User: The target is a DUF2262 domain-containing protein from Pedobacter.

Target sequence: MNSYHFNIYPFDSKQAQDCIVHFDSGIYHVHVEGKKIGVMVKNRNEEFAFQTDDKELMPLLEEISGNLHELQNRATFKDILLKKYSEILSAEFTDQETLALTLSDDTDLGDFASCLSDVIYDDVEFDEHLNVILSNISGDEVRDIQIN

Starting minibinder: MIELEKAEFRIYITVYNDPRPLLSGEDREKFEKRLKRANIRLVYRAPRDIADEVRETGRPASATYPIRIMGYPMLVEVEFELLR

Predicted complex (target, then binder):
């Protein structure tokens, strides 16, 4: 999915504003409160920086970039876990604060959770809280790791 | 303490229990990059919590946020005051 959904809090607004960013063919299309306010692209000269020619988007660029970076790093974290640990059969975000991992019934869930929590921060590149819930396929054992 | 200006506010950021004195090399560089990102996010989150108070009273207000970077817990205080 190349669509990102988050709230922004512009300093001249008393309420959260809904932001949706659609990525298509190297271009990020930005909507705030349902209105398209512009497009942005990654800056070739500065890693993780965005640039825009759209004046309405310019003052929001830093806030939108930070939220986008956070969501992209959460998605990358899920993919890293699936790639690094063959014990993890599936991984799914069940809500904004929860990542559910399903492990094989052959795995000692307690031992795996303990080992993972010792090294998990090596792969965490986001700052928001994430509850990682580990369960087996049969669903009769559950462990959790609180990140951030 | 970091000081910056956004809209009608002067904003101060203070980090408590800062682990950077204990870090060196690539770990410190990674931590500083992550902290900079977290501080930016908190600057944009804090108006939700305190900006109305500052606008209504004219007095500075602050919020303190527990964060964790690379496993290190810390507190970040973000204070807003009007630029007038």
């Amino acid at each position: 999915m190349n669509s990102y959904h988050f709230n922004i809090y512009p300093f001249d607004s008393k309420q959260a504003q809904d932001c949706i960013v659609h990525f298509d063919s190297g271009i990020y299309h930005v909507h705030v409160e349902g209105k398209k306010i512009g497009v942005m692209v990654k800056n070739r000269n500065e890693e993780f920086a965005f640039q825009t020619d759209d004046k309405e988007l310019m003052p929001l660029l830093e806030e939108i970039s930070g939220n986008l970076h956070e969501l992209q790093n959460r998605a990358t974290f899920k993919d890293i876990l699936l790639k690094k640990y063959s014990e993890i059969l599936s991984a799914e975000f069940t809500d904004q604060e929860t990542l559910a991992l399903t492990l094989s019934d052959d795995t000692d869930l307690g031992d795996f959770a303990s080992c993972l929590s010792d090294v998990i921060y090596d792969d965490v590149e986001f700052d928001e809280h994430l509850n990682v819930i580990l369960s087996n396929i049969s669903g009769d054992e559950v462990r959790d790791i609180q990140i951030n | 303490m970091i000081e910056l200006e956004k809209a009608e506010f002067r904003i101060y950021i203070t980090v408590y229990n800062d682990p950077r004195p204990l870090l060196s090399g690539e770990d410190r560089e990674k931590f500083e990059k992550r902290l900079k990102r977290a501080n930016i996010r908190l600057v944009y989150r804090a108006p939700r919590d305190i900006a109305d108070e500052v606008r209504e009273t004219g007095r500075p207000a602050s919020a303190t946020y527990p964060i964790r970077i690379m496993g290190y817990p810390m507190l970040v205080e973000v204070e807003f005051e009007l630029l007038r």

All structures and binding effects here come from computed models of the complex, not from measurements.

The first design makes the replacement M70Y, at a binder loop residue with no steady target contact. Would it be a stronger or a weaker candidate for binding?

Model: Stronger, the prediction suggests. Y70 lies against target E125 and hydrogen bonds to it, while E125 trades its salt bridge with binder K30 for one with R37. Tyrosine probably helps by offering both a ring and a hydroxyl to this acidic loop. M70Y enters the running best.

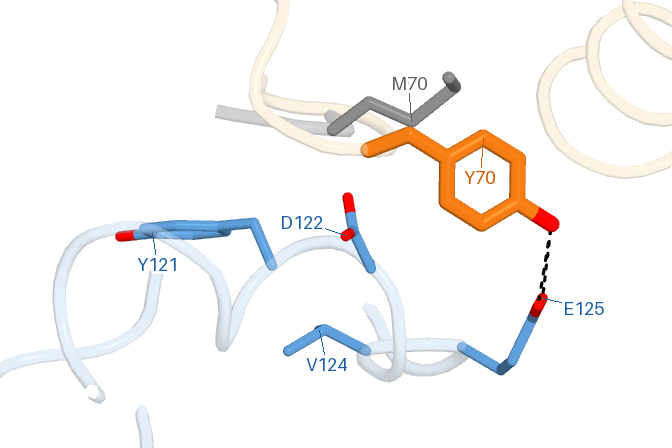
M70Y near target Y121, D122, V124 and E125, with the old side chain gray, the new one orange and target residues blue. Here and below, any dashes link polar atoms that lie close in one sampled model; some don't hold up in repeat predictions, and the text doesn't count them.

User: Binder R37, in the helix, rests on target H69 and binds both the backbone and carboxylate of E125. What does R37K do to the strength of the complex?

Model: It is predicted to weaken it greatly. K37 loses those contacts and settles against target F48. The charge is unchanged, so arginine's reach and branched hydrogen-bonding tip are probably what count.

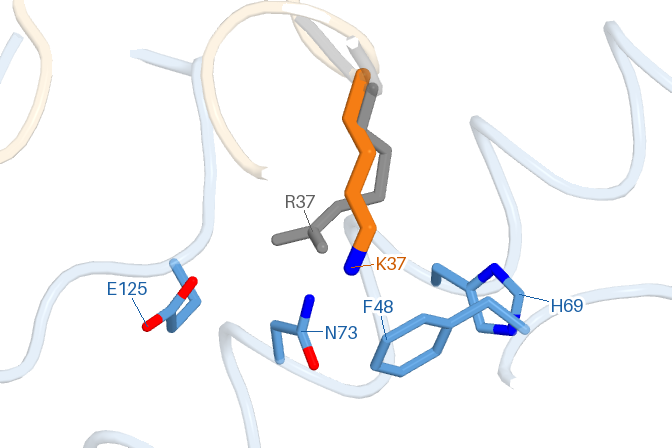
R37K with target F48, H69, N73 and E125.

User: In the binder helix, R34 contacts target E125 and F126 and forms salt bridges with E125 and D127, while binder R45 pairs with target E128. Evaluate R34A plus R45Y against the running best.

Model: It probably underperforms by a wide margin. The models cannot place the binder reliably, so there are no new contacts to describe. Removing two positive charges facing an acidic loop is a plausible cause, though their effects cannot be separated.

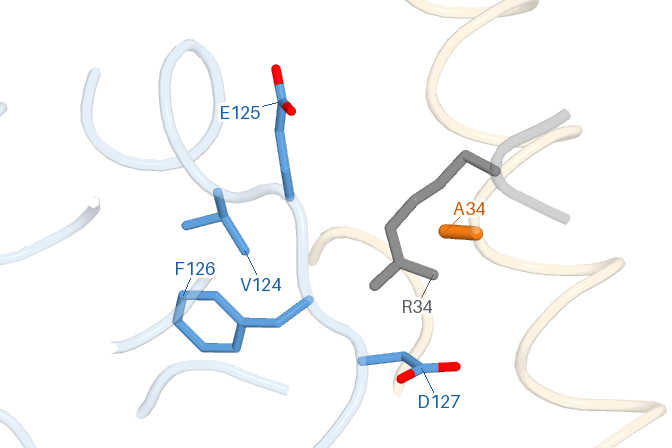
R34A with target V124, E125, F126 and D127.

User: K6, on the binder's first strand, touches target F11 and pairs with E62. In what direction, if any, would K6H move binding?

Model: Sharply downward, by prediction. H6 still meets target F11 but loses the salt bridge, and binder Y44 and R55 lose their contacts with F11. Histidine is probably too short and too seldom charged to stand in for lysine.

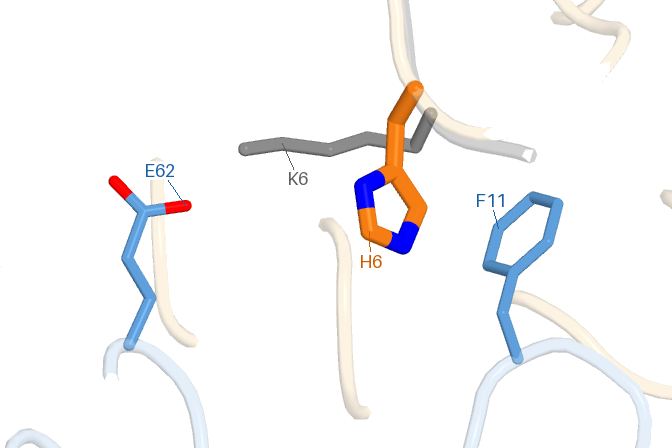
K6H with target F11 and E62.

User: The next design combines R28L, at a helix position without steady target contact, and Y70M, which replaces the tyrosine bonded to target E125. Is it a stronger or a weaker candidate?

Model: Much weaker, it seems from the models. L28 makes no steady contact either, and M70 only grazes target Y121. Losing the tyrosine's hold on E125 probably matters, as the first design suggests, but R28L may add to the cost.

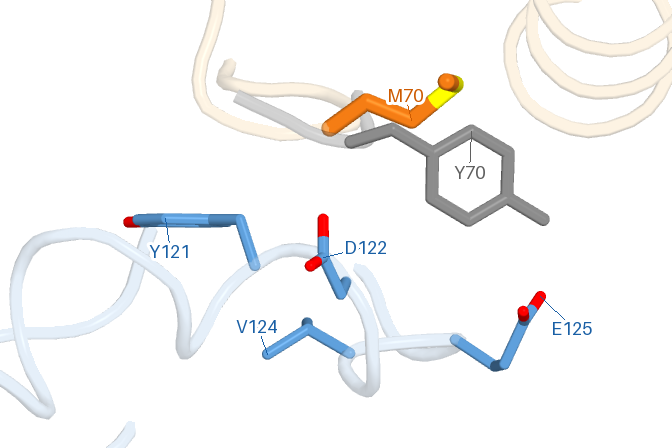
Y70M with target Y121, D122, V124 and E125.

User: What does R37A, which trims away the side chain contacting target H69 and E125, do to the strength of the complex?

Model: It weakens the modelled complex severely. A37 just brushes target D127. With both lysine and alanine faring poorly, the position appears to need arginine's combination of length, charge and hydrogen bonding.

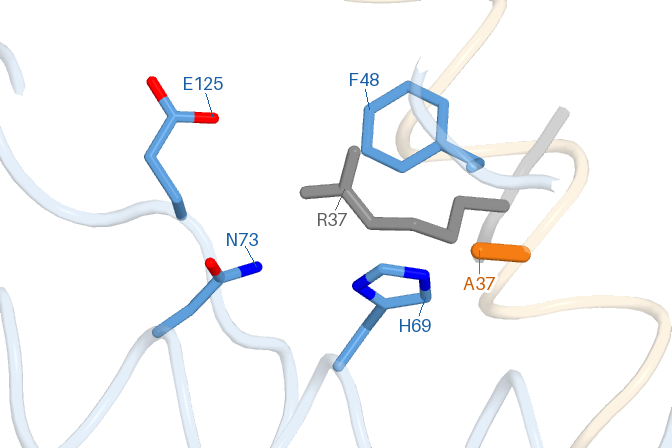
R37A with target F48, H69, N73 and E125.

User: Binder L42 is in the helix and has no lasting contact with the target. How does L42A compare with the running best?

Model: It is expected to outperform it, and L42A is carried forward. A42 has no lasting target contact either. Elsewhere, binder R55 swaps a hydrogen bond to the backbone of target F11 for a salt bridge with D12, and binder R34 loses its salt bridge with target E125. These mixed changes do not clearly explain the gain.

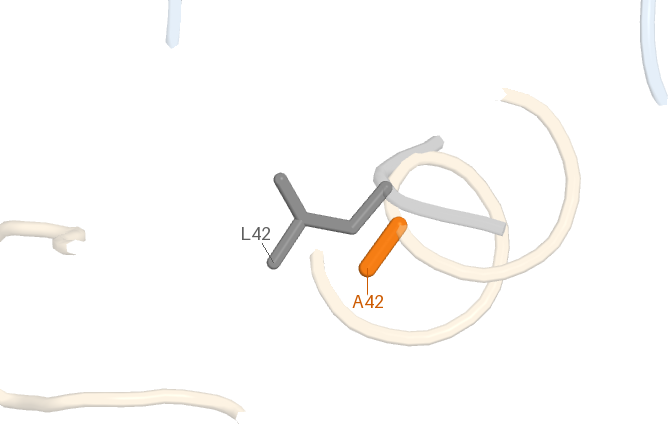
L42A, with no target residue close enough to be drawn.

User: R68, on the binder's third strand, leans on target Y121. Which way, if any, would R68K move binding?

Model: Predicted binding stays about where it is. K68 also leans on Y121, suggesting that either long, positive side chain can serve. The running best keeps R68.

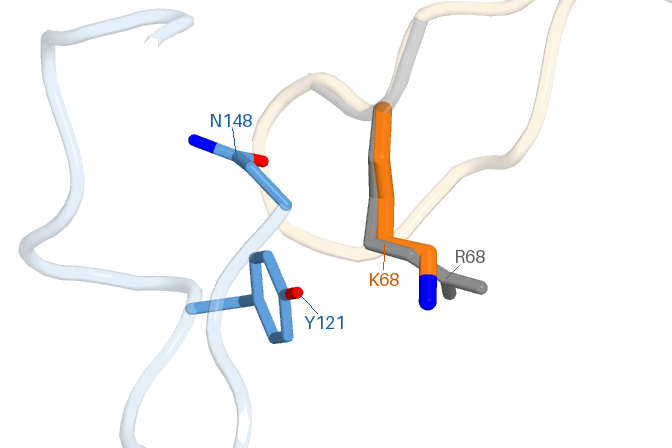
R68K with target Y121 and N148.

User: Binder A7, in a loop, and P47, in the helix, both sit against target F11. Would A7G with P47S make a stronger or a weaker candidate?

Model: Stronger, going by the prediction, and both join the running best. G7 hardly reaches F11, while S47 keeps that contact and adds target D12, hydrogen bonding to its backbone. Binder V43, Y44 and R48 gain contacts with target F11, P10 and S13, respectively. Exchanging proline for a small hydrogen-bond donor may let the helix fit this loop more closely, but neither replacement is tested alone.

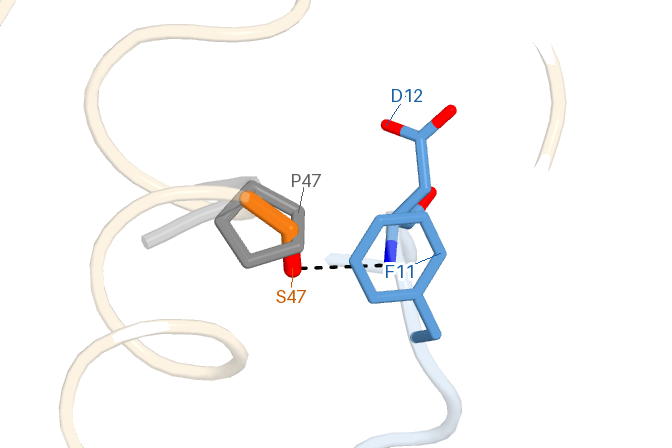
P47S with target F11 and D12.

User: Binder R34 now hydrogen bonds to the backbone of target V124 and F126, touches E125 and pairs with D127. F80, on the binder's fourth strand, meets target F11. What do R34A and F80H together do to the complex?

Model: They are predicted to weaken it. A34 retains only a faint contact with D127, while H80 still meets F11. Binder K30 and R37 pick up salt bridges with target E125 and D127, apparently without making up the difference. The lost arginine bonds may be responsible, as may the more polar ring beside F11.

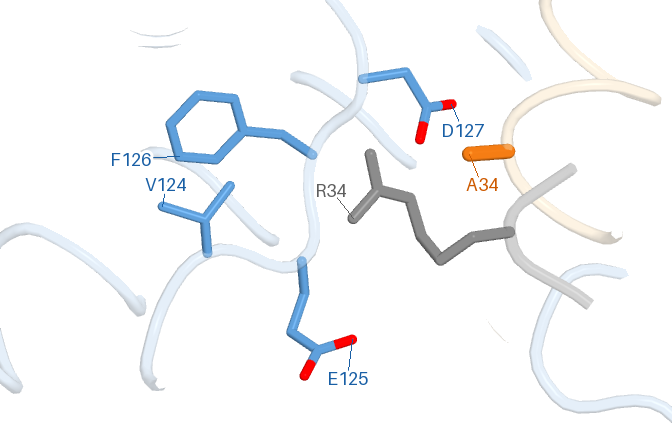
R34A with target V124, E125, F126 and D127.

User: Binder G7 only skims target F11, and binder Y70 bonds to target E125. Evaluate G7K with Y70M against the running best.

Model: It probably falls far short. In the model, K7 lies against F11 and pairs with target D12, but M70 gives up E125, and binder K6 and Y44 each lose a contact with target E62. The new salt bridge seems unable to offset these losses.

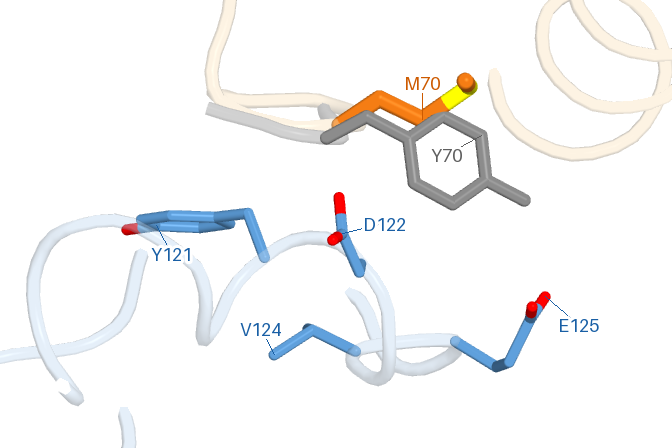
Y70M with target Y121, D122, V124 and E125.

User: Binder R34 holds the target loop from V124 to D127, and R48, farther along the helix, lies against target Y9, S13 and K14. In what direction would R34L plus R48L move binding?

Model: Steeply downward, as computed. L34 still touches target E125, F126 and D127, but without polar bonds. L48 touches target K14, with a backbone hydrogen bond, and binder Y70 loses its hydrogen bond to E125. A hydrophobic side chain probably suits the acidic loop poorly, though R48L may share the blame.

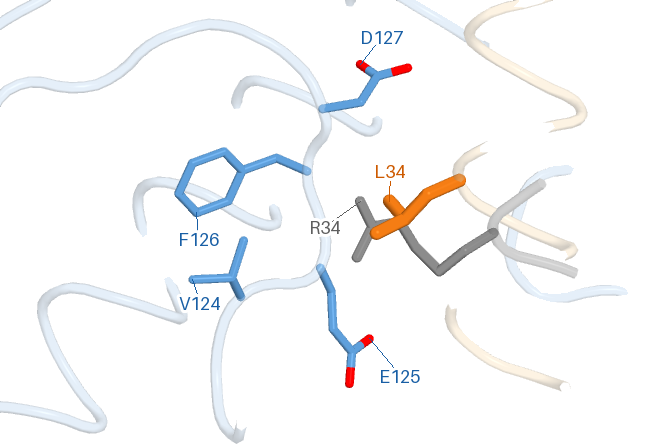
R34L with target V124, E125, F126 and D127.

User: Y44, in the binder helix, nestles among target P10, F11, E62 and E63 and hydrogen bonds to E62. Would Y44V be a stronger or a weaker candidate?

Model: Far weaker, the models suggest. V44 touches only target Y9, and binder K6 loses its salt bridge with E62. Valine is probably too short to span the target's loop and helix, and it has no hydroxyl to offer.

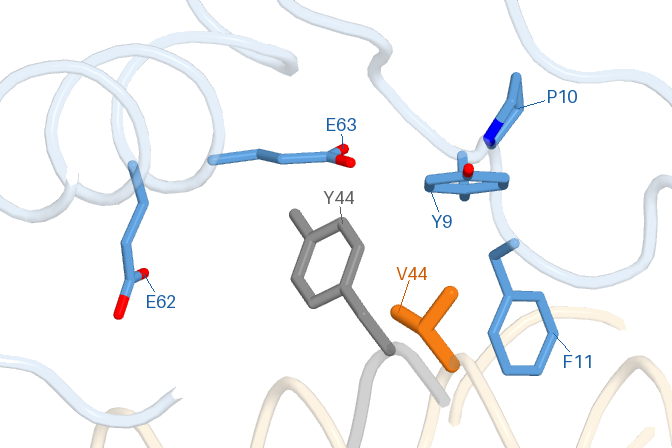
Y44V with target Y9, P10, F11, E62 and E63.

User: And what does Y44H, replacing that same tyrosine between target F11 and E62, do to the strength of the complex?

Model: It weakens it in the prediction, though less than valine does. H44 stays on F11 and hydrogen bonds to the backbone of target Y9 and F11, but lets go of P10, E62 and E63. A smaller polar ring seems to do only part of tyrosine's job.

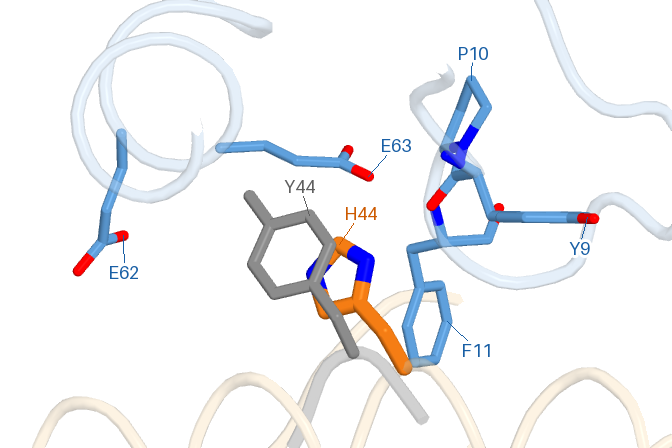
Y44H with target Y9, P10, F11, E62 and E63.

User: Binder V43, in the helix, touches target F11, while binder Y70 holds target E125. How does a design with V43R and Y70G compare with the running best?

Model: It is expected to do far worse. No dependable arrangement of the complex emerges, so contacts cannot explain the result. Arginine might crowd F11, and glycine removes the tyrosine side chain and might loosen the binder loop.

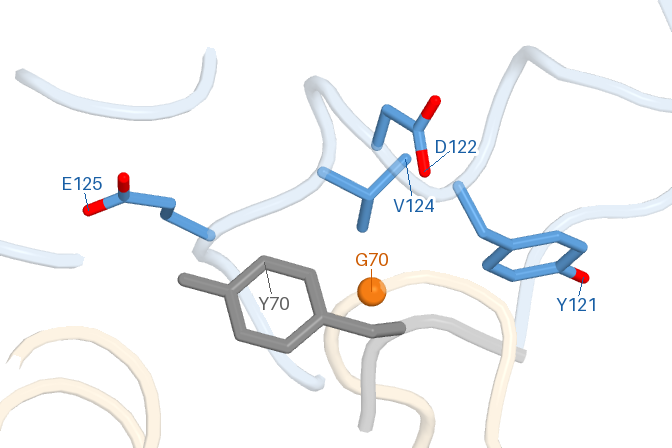
Y70G with target Y121, D122, V124 and E125.

User: Binder R68 rests on target Y121, and binder Y70 on target E125. Which way, if any, would R68K with Y70M move binding?

Model: Downward, according to the prediction. K68 touches target Y121 and N148, M70 scarcely reaches Y121, and binder K6 and Y44 lose their bonds to target E62. Since R68K alone is about neutral in an earlier design, losing the tyrosine is the likelier cause.

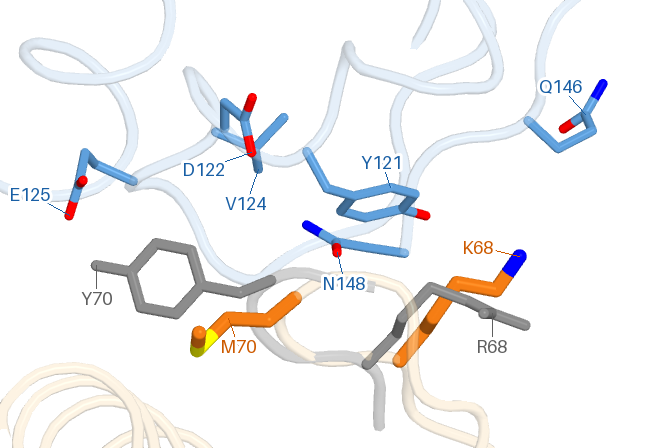
R68K and Y70M with target Y121, D122, V124, E125, Q146 and N148.

User: Which design is the best overall?

Model: The one carrying A7G, L42A, P47S and M70Y. Its interface is modelled with confidence, and it is predicted to bind far better than the starting design.

Final sequence: MIELEKGEFRIYITVYNDPRPLLSGEDREKFEKRLKRANIRAVYRASRDIADEVRETGRPASATYPIRIYGYPMLVEVEFELLR

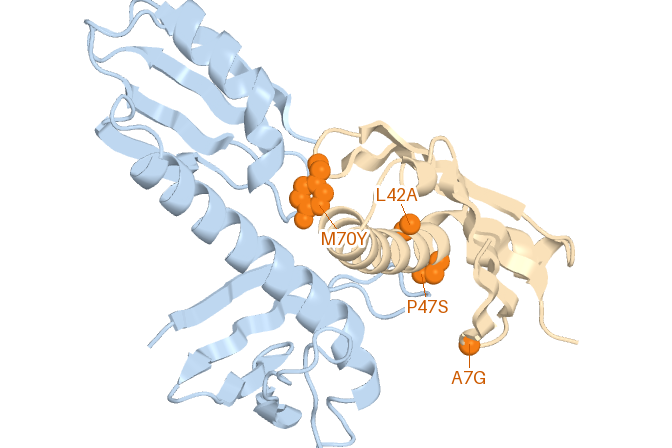
The whole final complex, with the target pale blue, the binder pale orange and side chains that differ from the start as orange spheres.

User: What does this target want from a binder?

Model: The predictions favor a hold on two regions. The first is the target's acidic loop from V124 to E128, which suits long, positive hydrogen-bond donors: binder R34, R37 and R41, joined by tyrosine at 70. Single replacements support R37 and Y70, while the case for R34 rests on paired replacements and that for R41 on contacts alone.

The second centres on target F11 and E62. Binder F9, I11, V43 and F80 surround F11 with nonpolar surface, while binder K6 and Y44 each touch F11 and bond to E62, favoring a long positive side chain at 6 and tyrosine at 44. Small residues are favored at binder 7 and 47, as a pair, and alanine at 42 for no evident reason.

The predictions argue against shortening the side chains at binder 6, 37 and 44, putting nonpolar residues at 34, or giving up Y70. Keeping the charge is not always enough: lysine is tolerated at 68, where arginine simply leans on the target, but not at 37, where arginine also makes specific polar bonds.